Designing a minibinder against an SMI1/KNR4 family protein

The target is an SMI1/KNR4 family protein from Bacteroidales.

Target sequence: MEKLELIPNVSVGMFVLGDNINKYLNLPHTVEHIEDEYLSYDDYDFPEQYVSMWVENQKIDTIHCDRYCFWQNENLIGMSYDRFLLLIGGQQPDVEDVCYLPISRDRGQNHKVYDFEDFGLQIWVWRNKIRSVSITKYDSEE

Starting binder sequence: MKWLIKANSVSVVFDDDLKEGDEVIIKVKKGDDTLIFRIKLNDGKLVVNIEREKADSDTIEFLGSFVFIKRIK

Co-folded model of the target and the binder:
């Protein structure tokens, strides 16, 4: 089994940000096209790799991990937020937001959402543990 | 400044006239579901509540997947 190793701003496992999605279509996947007034993208799910991704203009824009995402030989998913901060050298997030996610009719989870733009990461934290990681390039120069 | 909130198969974009104490409410239809995004600033932080308008649906898979919040300059 290939390890989903994170290379900040570059890749997760075999999936490279900015690559043409056609490179990966031999892998089992599902796709849903999402269209609204402001956005058009494809939502790909690769169940054997435990990742999903958003694809715009046939290029990988964002990769989402909620099971495996390894950095420095440790899985970010399930890691305490305090441990994560130590691994990145104590860098403070560029953005901190709060998002309530309903999980059932009467229940939900208040996630803290942290952006670490230098690392291309948005992490979602509930009960002091990372629940998911989104990997993307934050455009600051173009 | 525009804000993009992507929640699995649903996305929301809104303009940034948001002030402390104000709330933006956006309703989004996806099939038979209607989602309500309640978005406000609290002490400089974006606070997002995602709710279902129709109480008859018990499935959480629609919102239990990936959510991403992006600030569009």
């Amino acid at each position: 089994m290939e390890k989903l190793e994170l290379i900040p701003n570059v890749s997760v496992g075999m999936f490279v940000l900015g690559d043409n999605i056609n490179k990966y279509l031999n892998l089992p996947h599902t796709v849903e096209h999402i269209e609204d007034e402001y956005l058009s993208y494809d939502d790909y799910d690769f169940p054997e790799q435990y990742v999903s991704m958003w694809v715009e203009n046939q290029k990988i824009d964002t990769i989402h991990c909620d099971r495996y995402c390894f950095w420095q030989n440790e899985n970010l998913i399930g890691m305490s937020y305090d441990r994560f901060l130590l691994l990145i050298g104590g860098q403070q997030p560029d953005v901190e937001d709060v998002c309530y996610l309903p999980i059932s009719r009467d229940r939900g989870q208040n996630h803290k959402v942290y952006d670490f733009e230098d690392f291309g990461l948005q992490i979602w934290v509930w009960r002091n543990k990372i629940r998911s990681v989104s990997i993307t390039k934050y455009d600051s120069e173009e | 400044m525009k804000w993009l909130i992507k929640a699995n198969s649903v996305s929301v974009v809104f303009d940034d006239d948001l002030k402390e104490g104000d709330e933006v409410i956006i309703k989004v239809k996806k099939g038979d579901d209607t989602l309500i995004f309640r978005i406000k600033l609290n002490d400089g932080k974006l606070v997002v509540n995602i709710e279902r308008e129709k109480a008859d649906s018990d499935t959480i898979e629609f919102l239990g997947s990936f959510v991403f919040i992006k600030r569009i300059k």

All structures and binding outcomes here are computational estimates, and none has been measured.

Problem: In the starting binder, is the pair of mutations S9P and G64P predicted to be neutral for binding?

Solution: No, it is predicted to be beneficial. Both sit in binder loops. S9 grazes the target's E32, I34 and Y41, and P9 only the first two. G64 has no lasting partner, while P64 brushes the target's P102. Such faint contacts do not explain the gain, though proline may help by stiffening a loop. This variant becomes the working design.

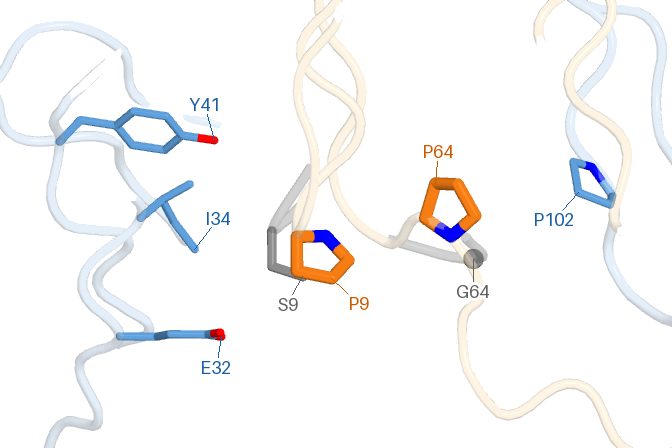
S9P and G64P near target E32, I34, Y41 and P102, with old side chains gray, new ones orange and target residues blue. Here and below, any dashes link polar atoms that lie close in one sampled model; only those that persist from model to model count as bonds in the text.

Problem: Is it true that V47I and V48L would leave predicted binding unaffected?

Solution: Yes, essentially unaffected. Both lie in binder strand 5, which pairs with a target strand. I47 rests more fully against the target's V98 than valine does. L48, like V48, lies against target C99 and forms backbone hydrogen bonds with V98 and Y100. Pairing through the backbone plausibly tolerates such conservative swaps. The working design is unchanged.

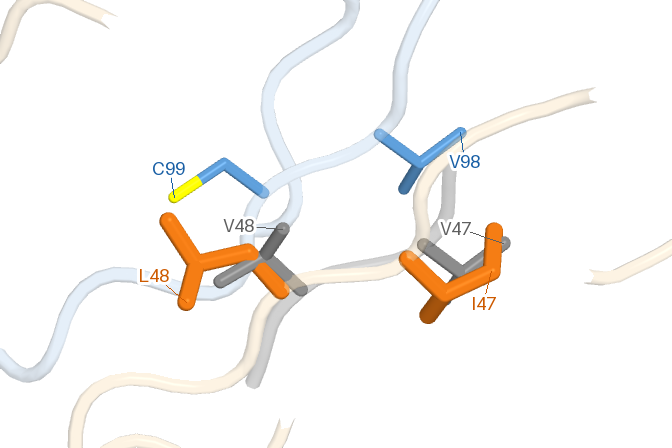
V47I and V48L beside target V98 and C99.

Problem: Do L4G and D58E reduce the binder's predicted affinity?

Solution: Yes, they reduce it. The binder's L4, in strand 1, leans on target L39, and its loop residue D58 forms a salt bridge with target R105. The variant cannot be placed reliably, so its contacts are unknown. Glycine removes a hydrophobic side chain, while glutamate keeps the charge but extends its reach. Neither is kept.

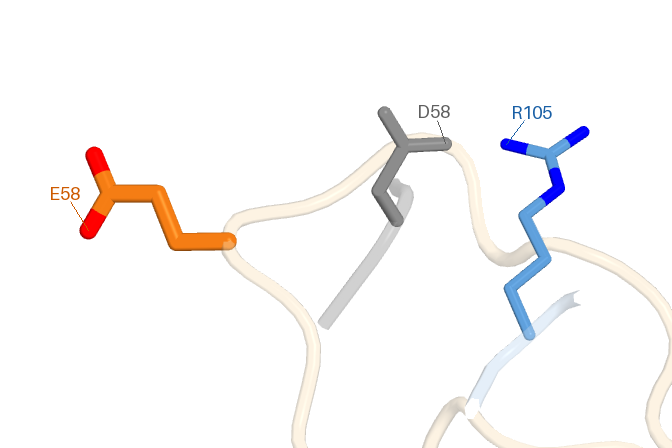
D58E near target R105, with the variant laid onto the earlier design's pose.

Problem: Are I50Y and V67T a neutral change in modelled binding?

Solution: No, they are predicted to be detrimental. The binder's I50, in strand 5, pairs with the backbone of target Y100 and touches P102. Its V67, in strand 6, nestles against target L101 and W124. The new pose is uncertain, but tyrosine may crowd the first site, and threonine's hydroxyl may suit the greasy second one poorly. The working design stands.

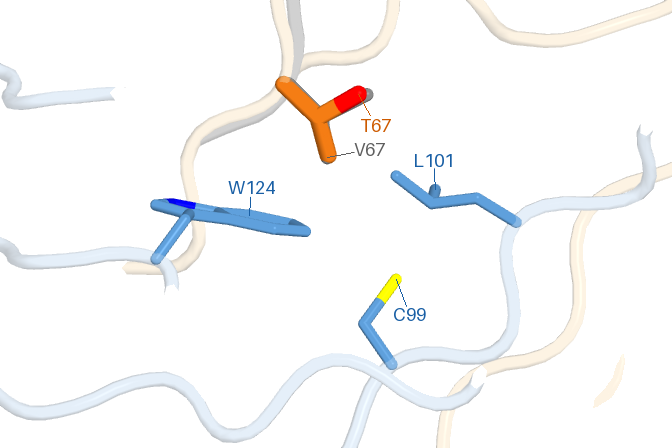
V67T with target C99, L101 and W124.

Problem: Would K45L and F68P leave the expected binding as it is?

Solution: No, predicted binding drops sharply. The binder's K45, in strand 5, makes a salt bridge with target E96, and its F68, in strand 6, lies against target W54, Q122 and S134. No dependable pose emerges. Leucine cannot pair with an acid, and proline removes the aromatic ring and may distort the strand. Both are discarded.

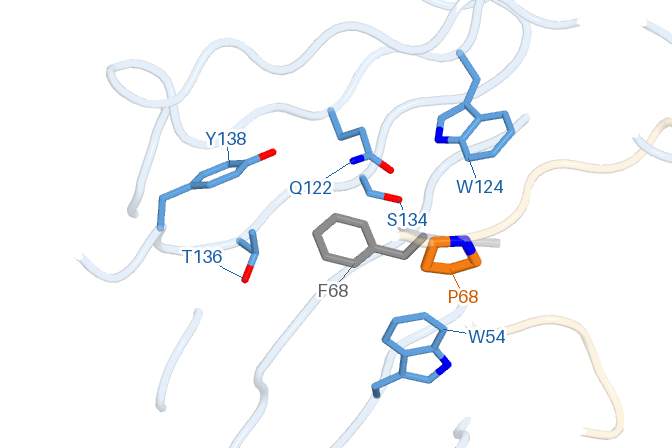
F68P among target W54, Q122, W124, S134, T136 and Y138, with the variant laid onto the earlier design's pose.

Problem: Do N8H and L46F lower the computed affinity?

Solution: Yes, they lower it. The binder's loop residue N8 hydrogen-bonds to target D43. Its L46, in strand 5, rests on target D97 and bonds through its backbone to D97 and V98. The variant's placement is unclear, though either new ring could be awkward where a smaller side chain fits. Neither carries forward.

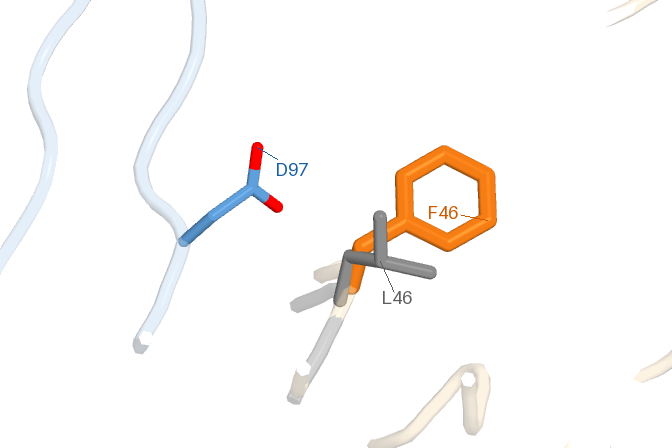
L46F beside target D97.

Problem: Is the combination of N49D and I69S expected to be neutral for binding?

Solution: No, it is predicted to be very detrimental. The binder's N49, in strand 5, lies against target Y100. Its I69, in strand 6, touches target W124 and makes a backbone hydrogen bond to Q122. Without a trustworthy pose, we can only infer that serine covers the tryptophan poorly, or that aspartate is unwelcome near a strand bearing the target's E96 and D97. We keep the working design.

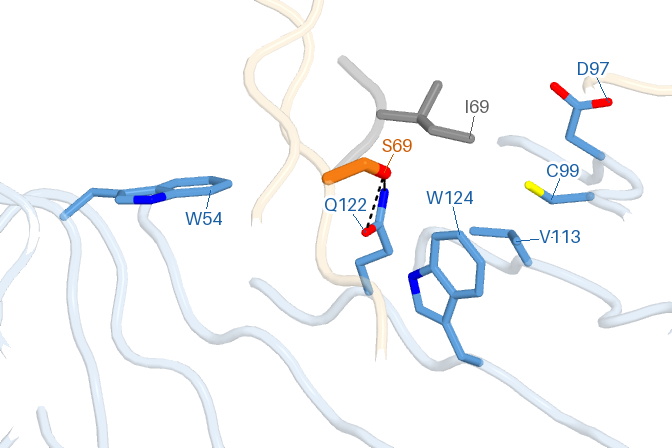
I69S with target W54, D97, C99, V113, Q122 and W124.

Problem: Is it true that L46F with L63A would have no effect on predicted binding?

Solution: No, predicted binding falls. Phenylalanine again replaces the leucine resting on target D97, and alanine shortens a binder loop residue that reaches target I103. The resulting pose is unresolved. L46F now appears in two weaker predictions, which casts suspicion on it, but it is never tested alone. Both mutations are dropped.

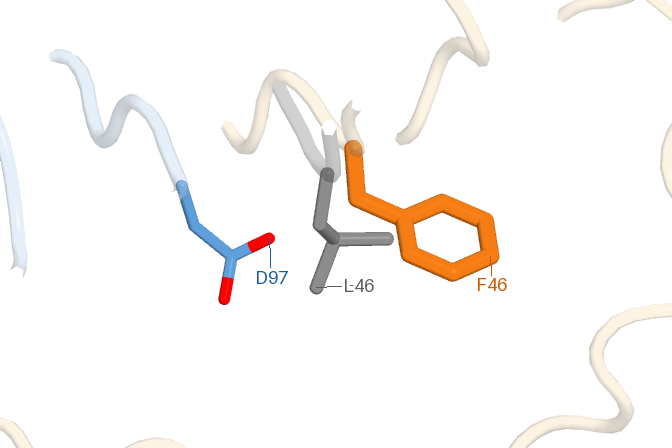
L46F next to target D97.

Problem: Do S11H and S57G reduce the modelled affinity?

Solution: No, they raise it in the prediction. In binder strand 2, S11 hydrogen-bonds to target D36, whereas H11 only skims target I34, D36 and Y41. Loop position 57 has no stable partner before or after. Elsewhere, the binder's K2 gains contact with target Y38, while its I60 leaves target S104. These shifts offer no clear explanation. The variant becomes the working design.

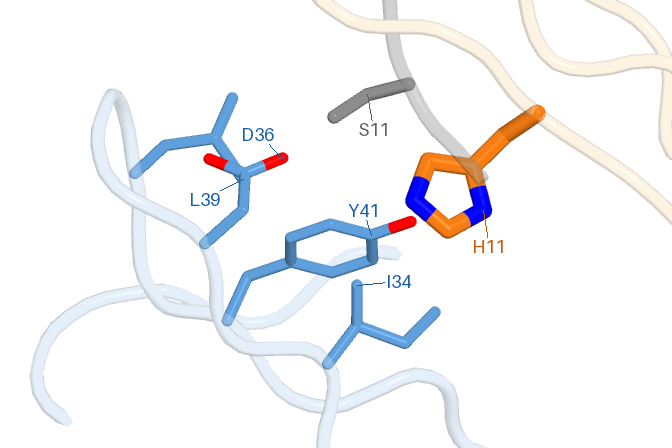
S11H with target I34, D36, L39 and Y41.

Problem: As far as predicted binding goes, are L46M and F68T neutral?

Solution: No, they are strongly detrimental in the model. The binder's M46 preserves leucine's contacts with target D97 and V98, and its T68 still touches target W54, as F68 does. Binder F66 loses target S52. Such modest changes hardly account for the fall, although threonine offers the tryptophan much less surface than phenylalanine. The working design is retained.

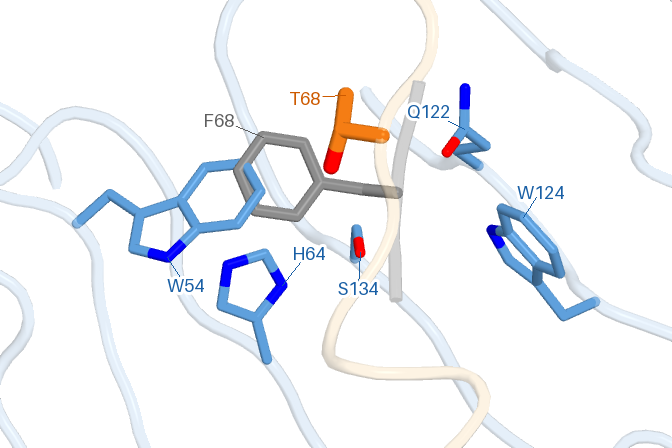
F68T with target W54, H64, Q122, W124 and S134.

Problem: Would N8G and T59I leave computed binding unaffected?

Solution: No, predicted binding rises greatly. Both are in binder loops. N8 by now has no consistent partner, and G8 just brushes target D43. T59 only grazes target R105, but I59 settles against both S104 and R105. Binder H11 also gains a hydrogen bond and close contact with target Y41, and binder L4 meets target L39. Isoleucine may cover the nonpolar stem of the arginine, and glycine may let its own loop relax, but their contributions cannot be separated. This is the new working design.

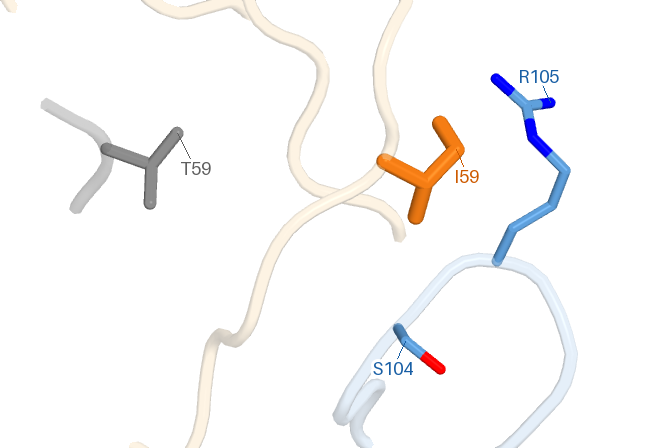
T59I with target S104 and R105, with the old binder laid onto the new pose.

Problem: Do E61P and F62I weaken the binder's expected affinity?

Solution: Yes, they weaken it. The binder's loop residues E61 and F62 form backbone hydrogen bonds with target I103 and P102, respectively. P61 still touches I103 but loses the bond, consistent with proline's lack of a backbone NH. I62 gives up P102 and contacts target L101 instead. Losing this pairing is a likely cost, and neither mutation is adopted.

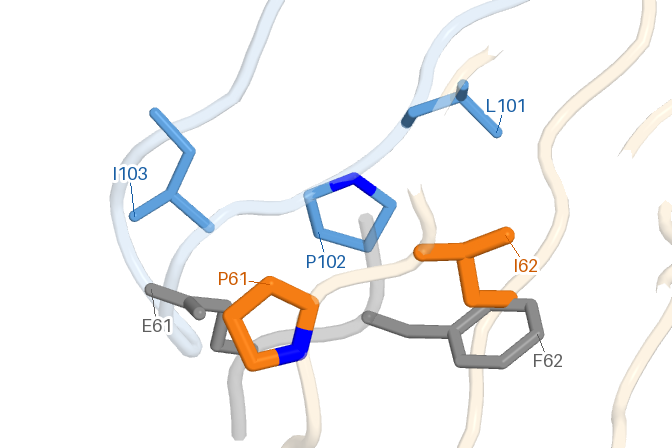
E61P and F62I along target L101, P102 and I103.

Problem: Are D58T and F66N predicted to make a neutral change to binding?

Solution: No, they are predicted to do great harm. In the binder's loop, D58 only grazes target R105, whereas F66 lies across target D43, S52, M53, W54 and H64. Neither replacement holds a lasting contact. Losing the broad aromatic ring is the likelier cause, though this step does not isolate it. The working design remains.

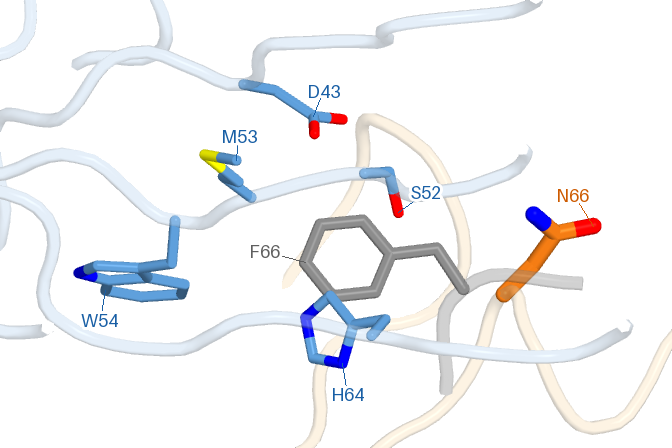
F66N with target D43, S52, M53, W54 and H64.

Problem: Is it true that V47F and L63F would leave modelled binding unchanged?

Solution: No, predicted binding drops steeply. The binder's F47 presses on target V98, which valine only skims, and its F63 keeps leucine's partners, target L101, I103 and Q109. However, binder G57 loses its backbone hydrogen bond to target R105, and binder I59 leaves S104 and R105. The added bulk may displace that loop. Both are set aside.

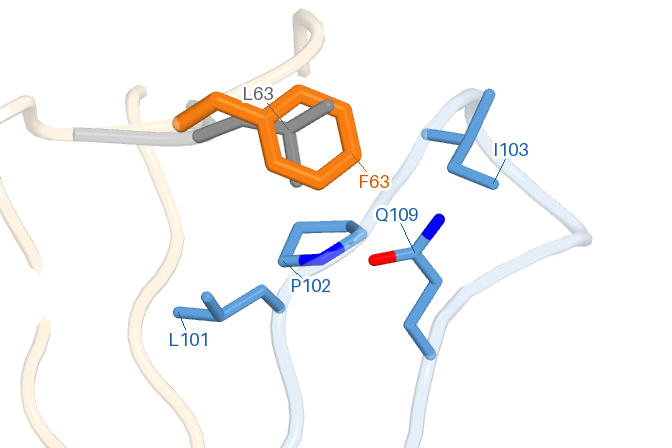
L63F with target L101, P102, I103 and Q109.

Problem: Do K45V and F62W reduce the computed affinity?

Solution: Yes, and by a lot. The binder's V45 touches target D97 but cannot make lysine's salt bridge with E96. Its W62 keeps the backbone bond to target P102 without phenylalanine's snug fit there. Binder G57, I59 and L63 also lose contact with target R105, S104 and I103, respectively. Lost charge pairing and a disturbed loop may both contribute. The working design is unchanged.

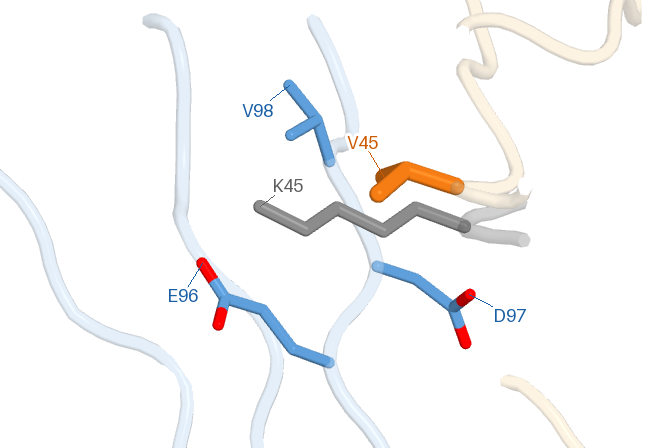
K45V with target E96, D97 and V98.

Problem: Is the pair K6I and K45R neutral for predicted binding?

Solution: No, it is predicted to be highly detrimental. The binder's K6, in strand 1, hydrogen-bonds to target Y41, forms a salt bridge with D43 and lies along W54. Isoleucine can supply neither polar interaction. Arginine at binder position 45 keeps a positive charge for target E96, so K6I is the more obvious suspect, but the pose is too uncertain to tell. Neither is kept.

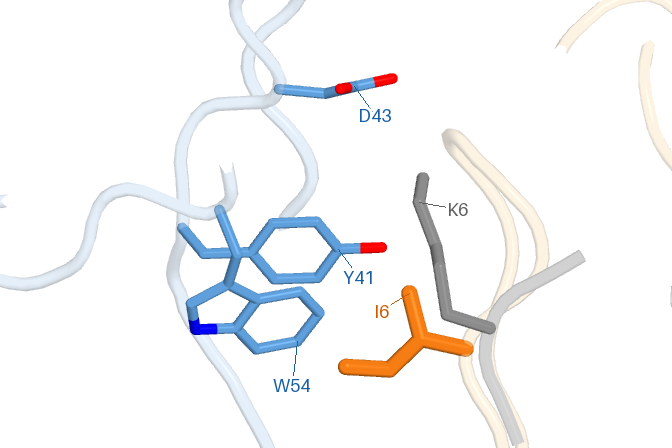
K6I with target Y41, D43 and W54.

Problem: Would L4G and H11V leave the expected binding unaffected?

Solution: No, predicted binding falls a long way. The binder's L4 sits against target L39 and W54, and G4 loses both. Its V11 still touches target L39 and Y41 and adds W54, but lacks histidine's hydrogen bonds to D36 and Y41. This patch seems to favor hydrophobic cover together with polar partners. We stay with the working design.

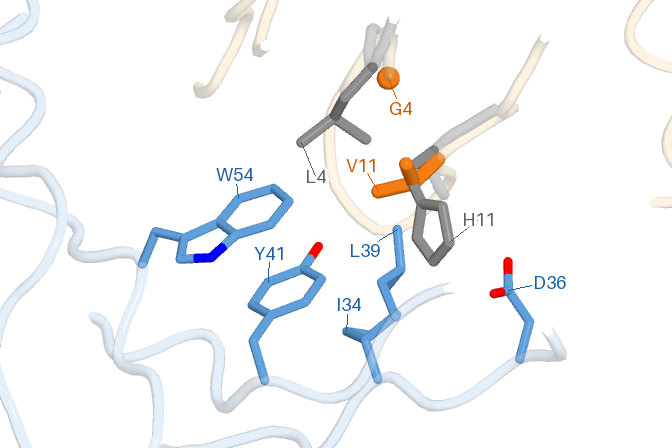
H11V and L4G with target I34, D36, L39, Y41 and W54.

Problem: Do V13P and K70S lower the binder's predicted affinity?

Solution: Yes, they lower it greatly. The binder's V13, in strand 2, rests on target Y38 and L39, and its K70, in strand 6, forms a salt bridge with target D61. The variant has no reliable placement. Proline may disrupt the strand, and serine removes the charge. Neither carries forward.

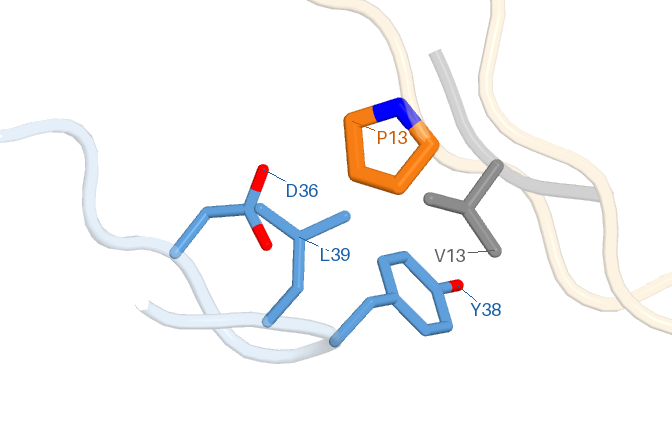
V13P with target D36, Y38 and L39.

The best design overall combines S9P, G64P, S11H, S57G, N8G and T59I. It is predicted to bind far better than the starting binder, with a confidently modelled interface.

Final sequence: MKWLIKAGPVHVVFDDDLKEGDEVIIKVKKGDDTLIFRIKLNDGKLVVNIEREKADGDIIEFLPSFVFIKRIK

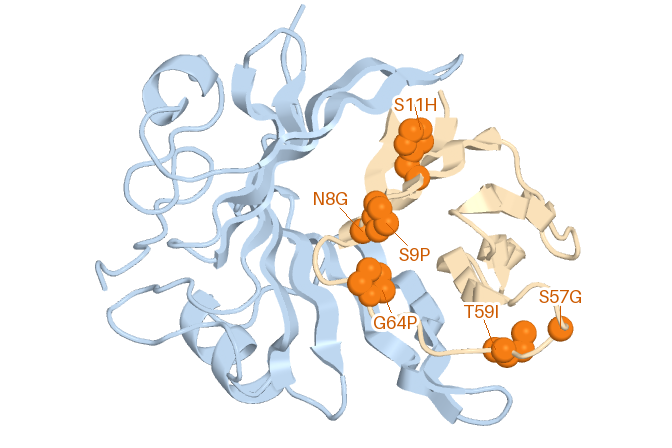
The whole final complex, with the target pale blue, the binder pale orange and side chains that differ from the start as orange spheres.

What does this target want from a binder? Since every step changes two residues, the lessons for individual positions are inferences. The predictions favor backbone pairing of binder L46, V48 and I50 with target D97, V98 and Y100, continued by binder E61 and F62 along target I103 and P102. They favor aromatic rings at binder positions 66 and 68 by target W54, and aliphatic side chains at 67 and 69 by target W124, at 4 and 13 by target L39, at 63 by target I103, and at 59 by target S104 and R105.

Among polar contacts, the predictions favor binder lysines 6, 45 and 70 opposite target D43, E96 and D61, and a histidine at 11 that can hydrogen-bond to target D36 and Y41. They disfavor variants that shrink the hydrophobic anchors, remove those charges, add aromatic bulk at binder positions 46, 47, 50, 62 or 63, or put proline in a strand or where the backbone pairs with the target. Proline and glycine appear better suited to binder loop positions that start with little contact, such as 8, 9, 57 and 64.